Nanobody mutations against cyanate hydratase

Target, cyanate hydratase: MAGTEISAITTKLLEAKKAKGITFADLEQLLGRDEVWIAAVIYRQASASVDEAEKLLHCLGLSDDLVPELTAPSVKGLGPVVPTDPLIYRFYEIMQVYGMPMKEVIHEKFGDGIMSAIDFTLDIEKEADPKGDRVKVTMNGKFLPYKKW

Starting nanobody: QVQLQESGGGLEQAGDSLRLSCAASGLTDSIKAMGWFRQAPGKEREFVAYILSSVDFTYYTNSVKGRFTISRDNAKNTVYLQMNSLKPEDTAVYYCARLRYGLKPKKPRNYDYWGQGTQVTVSS

Computed backbone of the complex, before any changes:
Amino acid sequence: MAGTEISAITTKLLEAKKAKGITFADLEQLLGRDEVWIAAVIYRQASASVDEAEKLLHCLGLSDDLVPELTAPSVKGLGPVVPTDPLIYRFYEIMQVYGMPMKEVIHEKFGDGIMSAIDFTLDIEKEADPKGDRVKVTMNGKFLPYKKW
Amino acid sequence: QVQLQESGGGLEQAGDSLRLSCAASGLTDSIKAMGWFRQAPGKEREFVAYILSSVDFTYYTNSVKGRFTISRDNAKNTVYLQMNSLKPEDTAVYYCARLRYGLKPKKPRNYDYWGQGTQVTVSS
């Protein structure tokens, strides 16, 4: 599962972050990048520039020796297995139930194509509600029409 | 339970300086992530400055960069806003607030404790 492929650098950065009491939102302010993108760098699902890696390591009190690993192209994806972690699985469940409806509505509005996961942003917000806090996930991706040839 | 009390507001001339204080009581950890907001008459409360004490990080809205400095005194559980080169546009009620854990500093809804505010008036 995805947890068994977590790299040593990911663990080191998360431990340093926890030890300093720095949140992802704090890192967003410090680095000027979205908190989810920074988490993706830490989980080796995105690559930082040298400047971004240096700032991240400095904020966490870690050696610049780690810069090459944070800047190298990473292997994207969690592999073929559906995660059993309950939070992650619920996003899979959302696609199982709503994926085809979402595709239909998107195609009605935009035509035949896909939403980019490369020219893309992802935002997480805590939204207050009298019945309990809500997780608000906003995905914004460029629409890519299928090319004709 | 946290209580925040602003002080130090007043009437100033353009170009003058003023220092606001925000004393926190209750939870000593309450000043780790603190912000200042301001509200001019007829306008929404707007973000001014933020301090994250654990790494000595500060952040400012563009209109106050270079003029305002946020700082802290952990021994007194007090956050300060040093306001230099005051402009009439800085006229507002100034509020300090505590950022909820893990949330971003610019949105007022992300703060769970607020002071009562202190008036700053800048005449030309």

The site combined a largely helical stretch of the target, K20 to E35, with a strand, D123 to K126. The nanobody's CDR2 loop lay against the helical part, while CDR3 reached both. Numbering is sequential along each chain and follows no antibody scheme. All structures were predictions, and each mutation's effect was inferred from the modelled interface, not measured.

The first mutant was S54D/L103V/K104N. Binder S54 had grazed target K20 and G21, L103 had rested against target K126, and K104 had formed salt bridges with an acidic cluster of target E28, D34, E35 and D123. Once these mutations were introduced, the nanobody became a far weaker predicted binder, and the starting design remained the running best. The mutant could not be placed reliably. Losing the positive charge at the cluster was a plausible cause, though the mutations were not separated here.

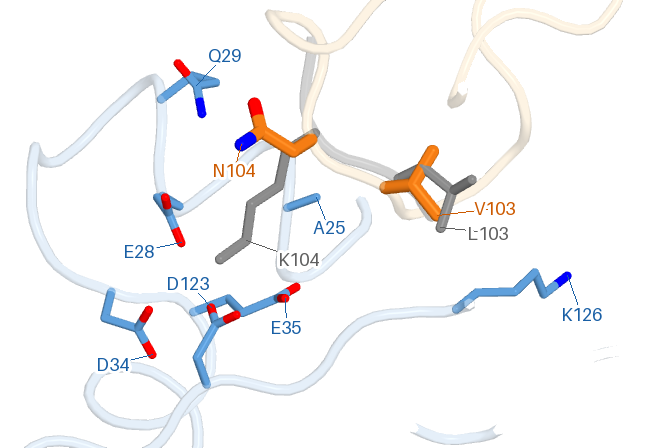
K104N and L103V laid onto the earlier pose near target E28, D34, E35, D123 and K126, with old side chains gray, new ones orange and target residues blue. In every panel, a dashed line is a polar contact in that particular model; the text follows the consensus of the predictions, so the two can differ.

Y50E replaced a CDR2 tyrosine that hydrogen-bonded to target D26 and leaned on target Q29. In this variant, the binder's predicted hold was essentially unchanged, and the mutation was not kept. The glutamate found no lasting partner, so the tyrosine's contacts seemed dispensable in this background.

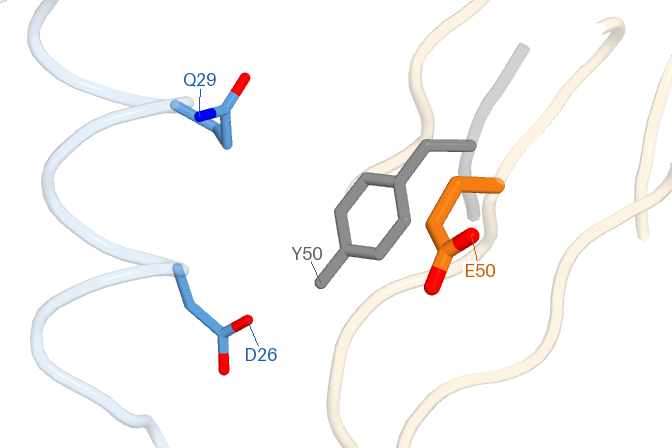
Y50E with target D26 and Q29.

Y101P changed the CDR3 tyrosine lying against target T23. The modelled grip loosened sharply, and Y101 stayed. No dependable bound arrangement emerged. Proline both removes the aromatic ring and restricts the backbone, either of which could have unsettled the loop.

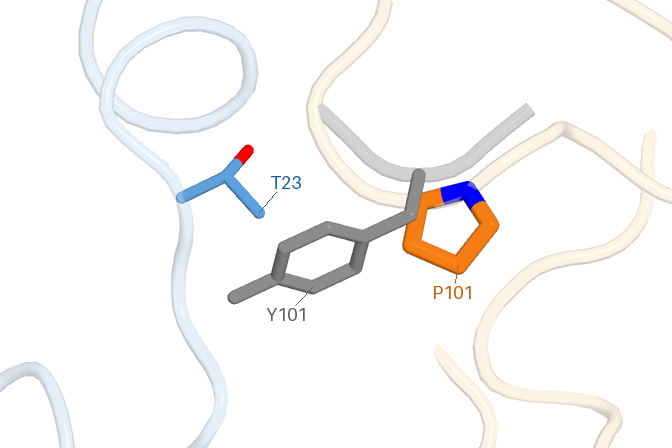
Y101P with target T23.

Next came K32R/K104R/P105M. Binder K32, in CDR1, had no consistent partner, K104 faced the acidic cluster, and P105 touched target Q29. With these mutations, the nanobody became a tighter predicted binder and the new running best. R32 hydrogen-bonded to the backbone of target G21 and paired with target D26, R104 kept the salt bridges, and M105 lay against target Q29. Arginine's broad charged group may suit clustered carboxylates, and replacing proline may have relaxed the loop, but no single mutation could be credited.

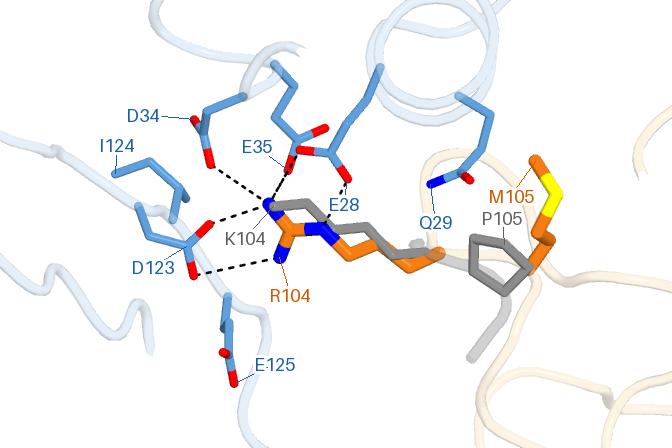
K104R and P105M with target E28, Q29, D34, E35 and D123.

L103V, now on its own, shortened the side chain resting on target K126. The binder's computed hold was weaker, so leucine was retained. Valine only brushed target A25 and was probably too short to reach the lysine, whose hydrocarbon stem offers a nonpolar surface.

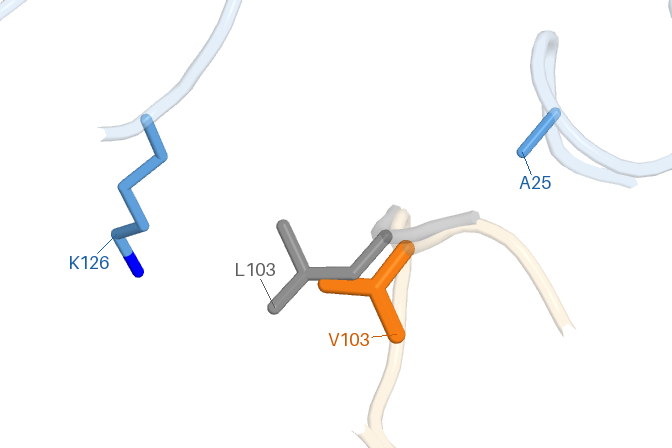
L103V with target A25 and K126.

G102A added a methyl group where CDR3 skimmed target T23 and A25. The predicted grip loosened, and glycine stayed. Alanine made the same faint contacts, which left the loss unexplained. The loop may need a backbone shape that glycine adopts more easily.

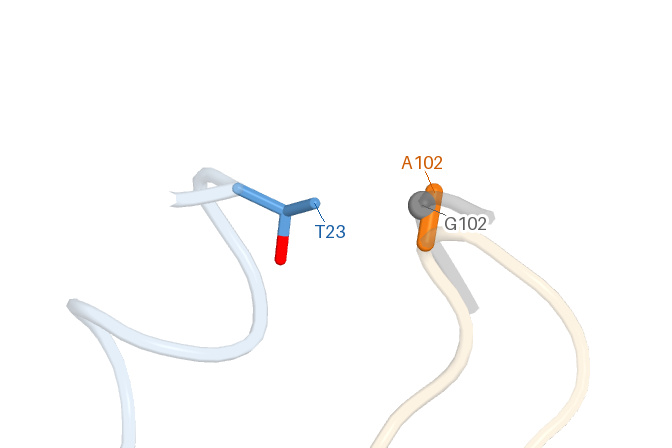
G102A with target T23.

Y101F removed the hydroxyl from the ring on target T23. The nanobody became neither a tighter nor a weaker binder in the prediction, and the running best stood. Phenylalanine preserved the contact, suggesting that the hydroxyl contributed little.

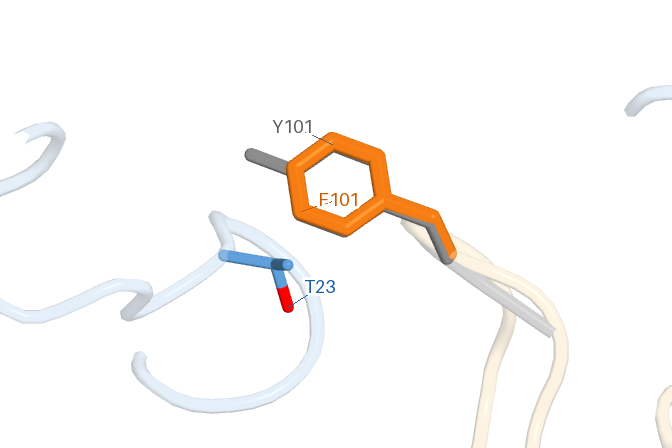
Y101F with target T23.

R32I replaced the arginine that bonded to target G21 and D26. In this variant, the expected hold was about the same, and R32 was kept. Isoleucine made no persistent contact, while binder L52 gained one with target I22. The earlier triple mutant's advantage therefore probably came from R104, M105 or both.

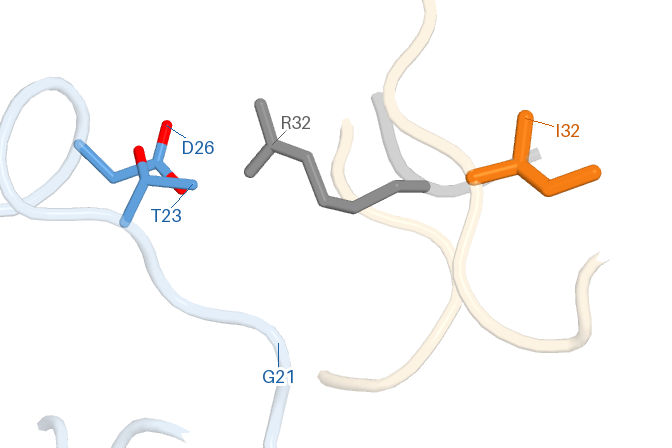
R32I with target G21, T23 and D26.

L52N exchanged a CDR2 leucine that sat against target D26. The modelled grip tightened, and this mutant became the running best. N52 stayed against target D26 and hydrogen-bonded both to it and to the backbone of target G21. Binder F57, Y59 and M105 gained contacts with target I22, the D26 backbone and A25, respectively, while binder R32 lost its salt bridge. An amide likely suited this polar spot better than leucine, whose side chain cannot form hydrogen bonds.

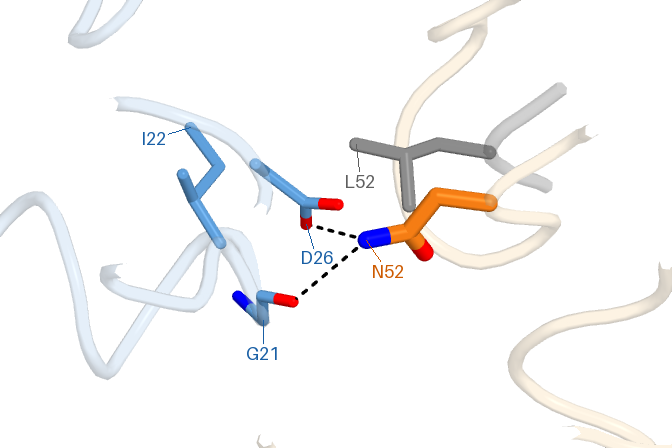
L52N with target G21, I22 and D26.

Y101Q put a flexible polar chain in place of the ring on target T23. Once it was introduced, the nanobody became a weaker predicted binder, and the mutation was dropped. Glutamine still touched T23, but the pose moved. Binder Y50 and N52 gained hydrogen bonds to target Q29 and lost those to target D26 and G21, respectively, and binder F57 left target I22. Together with the proline and phenylalanine results, this suggested that an aromatic ring helped seat the binder.

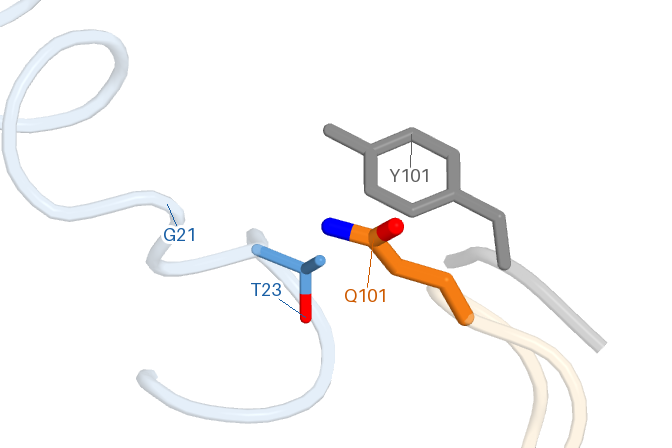
Y101Q with target G21 and T23.

V55Q altered a CDR2 residue that by now had no regular contact with the target. The binder's predicted hold was stronger, and Q55 joined the running best. Glutamine made no stable contact either, but its neighbours N52 and S54 gained hydrogen bonds to the backbone of target K20, and binder D56 settled against that lysine. Binder N52 and Y59 gave up their hydrogen bonds to target D26, and F57 its contact with target I22. The benefit appeared indirect, perhaps from a change in how the loop sat.

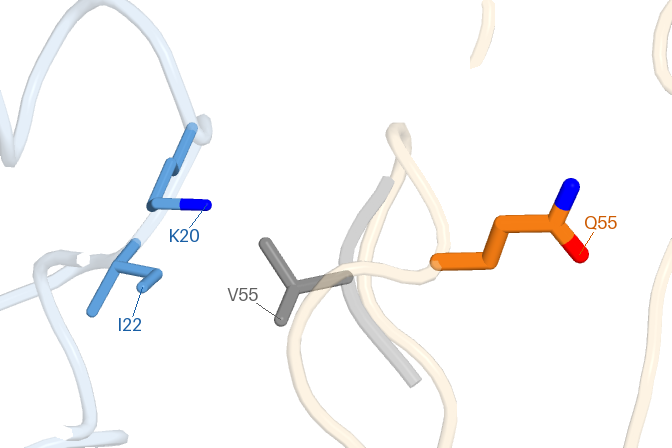
V55Q with target K20 and I22.

D56Y replaced the aspartate that lay against target K20 and formed a salt bridge with it. The computed grip neither tightened nor loosened, and D56 stayed. Tyrosine still rested on the lysine, so either the charge pair mattered little or the ring made up for it.

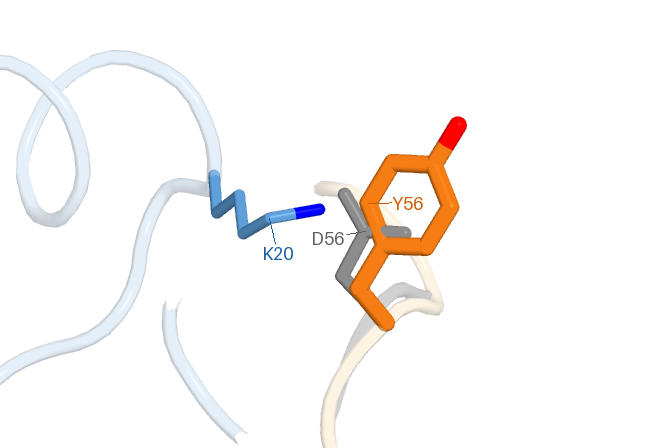
D56Y with target K20.

Y59R changed a CDR2 tyrosine that touched and hydrogen-bonded to target Q29. With arginine there, the nanobody became a much weaker predicted binder, and the mutant was set aside. R59 contacted target L30 instead, binder N52 lost its bond to target G21, and binder D56 no longer nestled against target K20. The tyrosine may have helped keep the rest of CDR2 aligned.

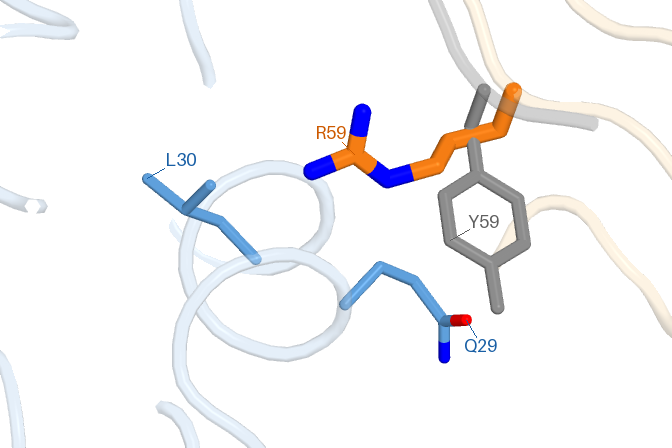
Y59R with target Q29 and L30.

R104K/M105P/K106R restored two starting residues and changed their neighbour. Binder R104 had bridged the acidic cluster, M105 had lain on target Q29, and K106 had only grazed it. In this variant, the modelled hold was far weaker, and the running best was unchanged. K104 paired with target E28 and D123 but not D34 or E35, P105 still met target Q29, and R106 had no settled partner. Binder N52 also lost its backbone bonds, and D56 its packing against target K20. This fitted a preference for the R104/M105 pair, although K106R could have contributed.

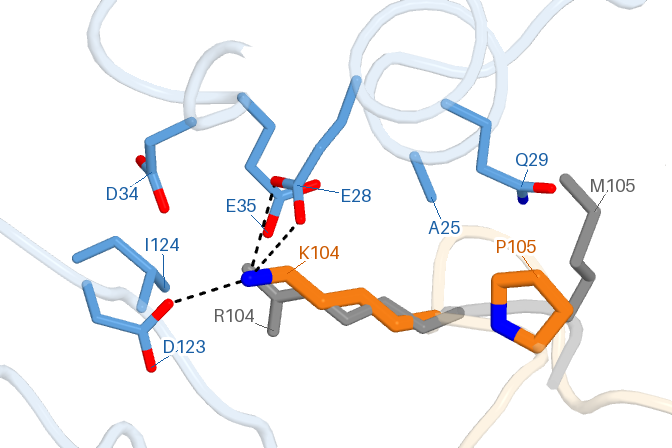
R104K and M105P with target E28, Q29, D34, E35 and D123.

N52R/S54T/R100E involved both loops. Binder N52 had bonded to the backbone of target K20 and G21, S54 to that of K20, and R100 had sat near the like charge of target K126. The predicted grip loosened greatly, and none of the mutations was kept. The mutant had no trustworthy placement to inspect. A bulky arginine may have disrupted the backbone bonds, but the individual effects, including that of the charge reversal, remained unknown.

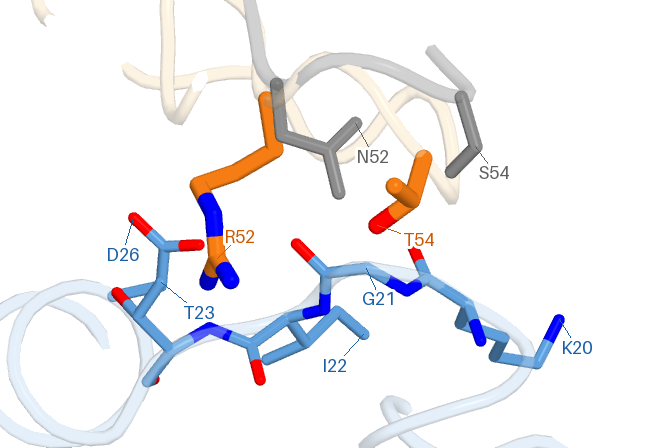
N52R and S54T laid onto the earlier pose near target K20, G21, I22, T23 and D26.

Y50N replaced the tyrosine that now both touched and hydrogen-bonded to target D26. Once it was introduced, the nanobody became a far weaker predicted binder, so Y50 stayed. Asparagine made no sustained contact. Binder N52 lost its backbone bonds and D56 its packing on target K20, despite new contacts from F57 to target I22 and from R104 to target E35 and I124. Since Y50E had been tolerated earlier, the tyrosine may have become important only as CDR2 rearranged, though the substitutions themselves also differed.

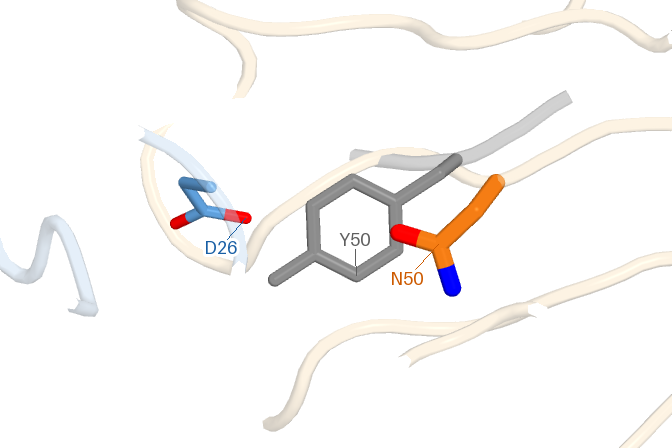
Y50N with target D26.

The overall best design carried K32R/L52N/V55Q/K104R/P105M. It had a confidently modelled interface and was predicted to bind far better than the start.

Final sequence: QVQLQESGGGLEQAGDSLRLSCAASGLTDSIRAMGWFRQAPGKEREFVAYINSSQDFTYYTNSVKGRFTISRDNAKNTVYLQMNSLKPEDTAVYYCARLRYGLRMKKPRNYDYWGQGTQVTVSS

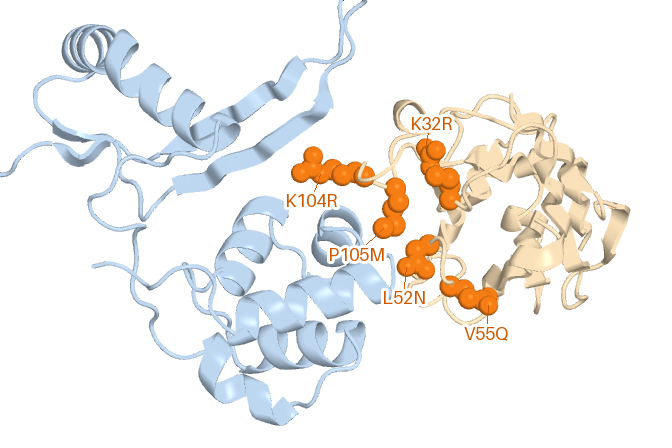
The whole final complex, with the target pale blue, the binder pale orange and side chains that differ from the start as orange spheres.

Against this target, the predictions favored a CDR2 with small polar side chains flanked by aromatic ones. Binder N52 and S54 bonded to the target backbone at K20 and G21, Y50 and Y59 engaged target D26 and Q29, and F57, never mutated, covered target D26, L30 and C59. Glutamine was preferred to valine at binder position 55, while position 56 accepted aspartate or tyrosine and position 32 arginine or isoleucine.

In CDR3, they favored an aromatic ring at 101 against target T23, glycine at 102, leucine's reach at 103 toward target K126, and arginine at 104 in the acidic cluster together with methionine at 105 on target Q29. They argued against removing the ring at 101, enlarging 102, shortening 103, or replacing the tyrosines at 50 and 59 once CDR2 had rearranged. Neutralizing 104 and putting a bulky residue at 52 also looked unfavorable, but both were tried only alongside other mutations.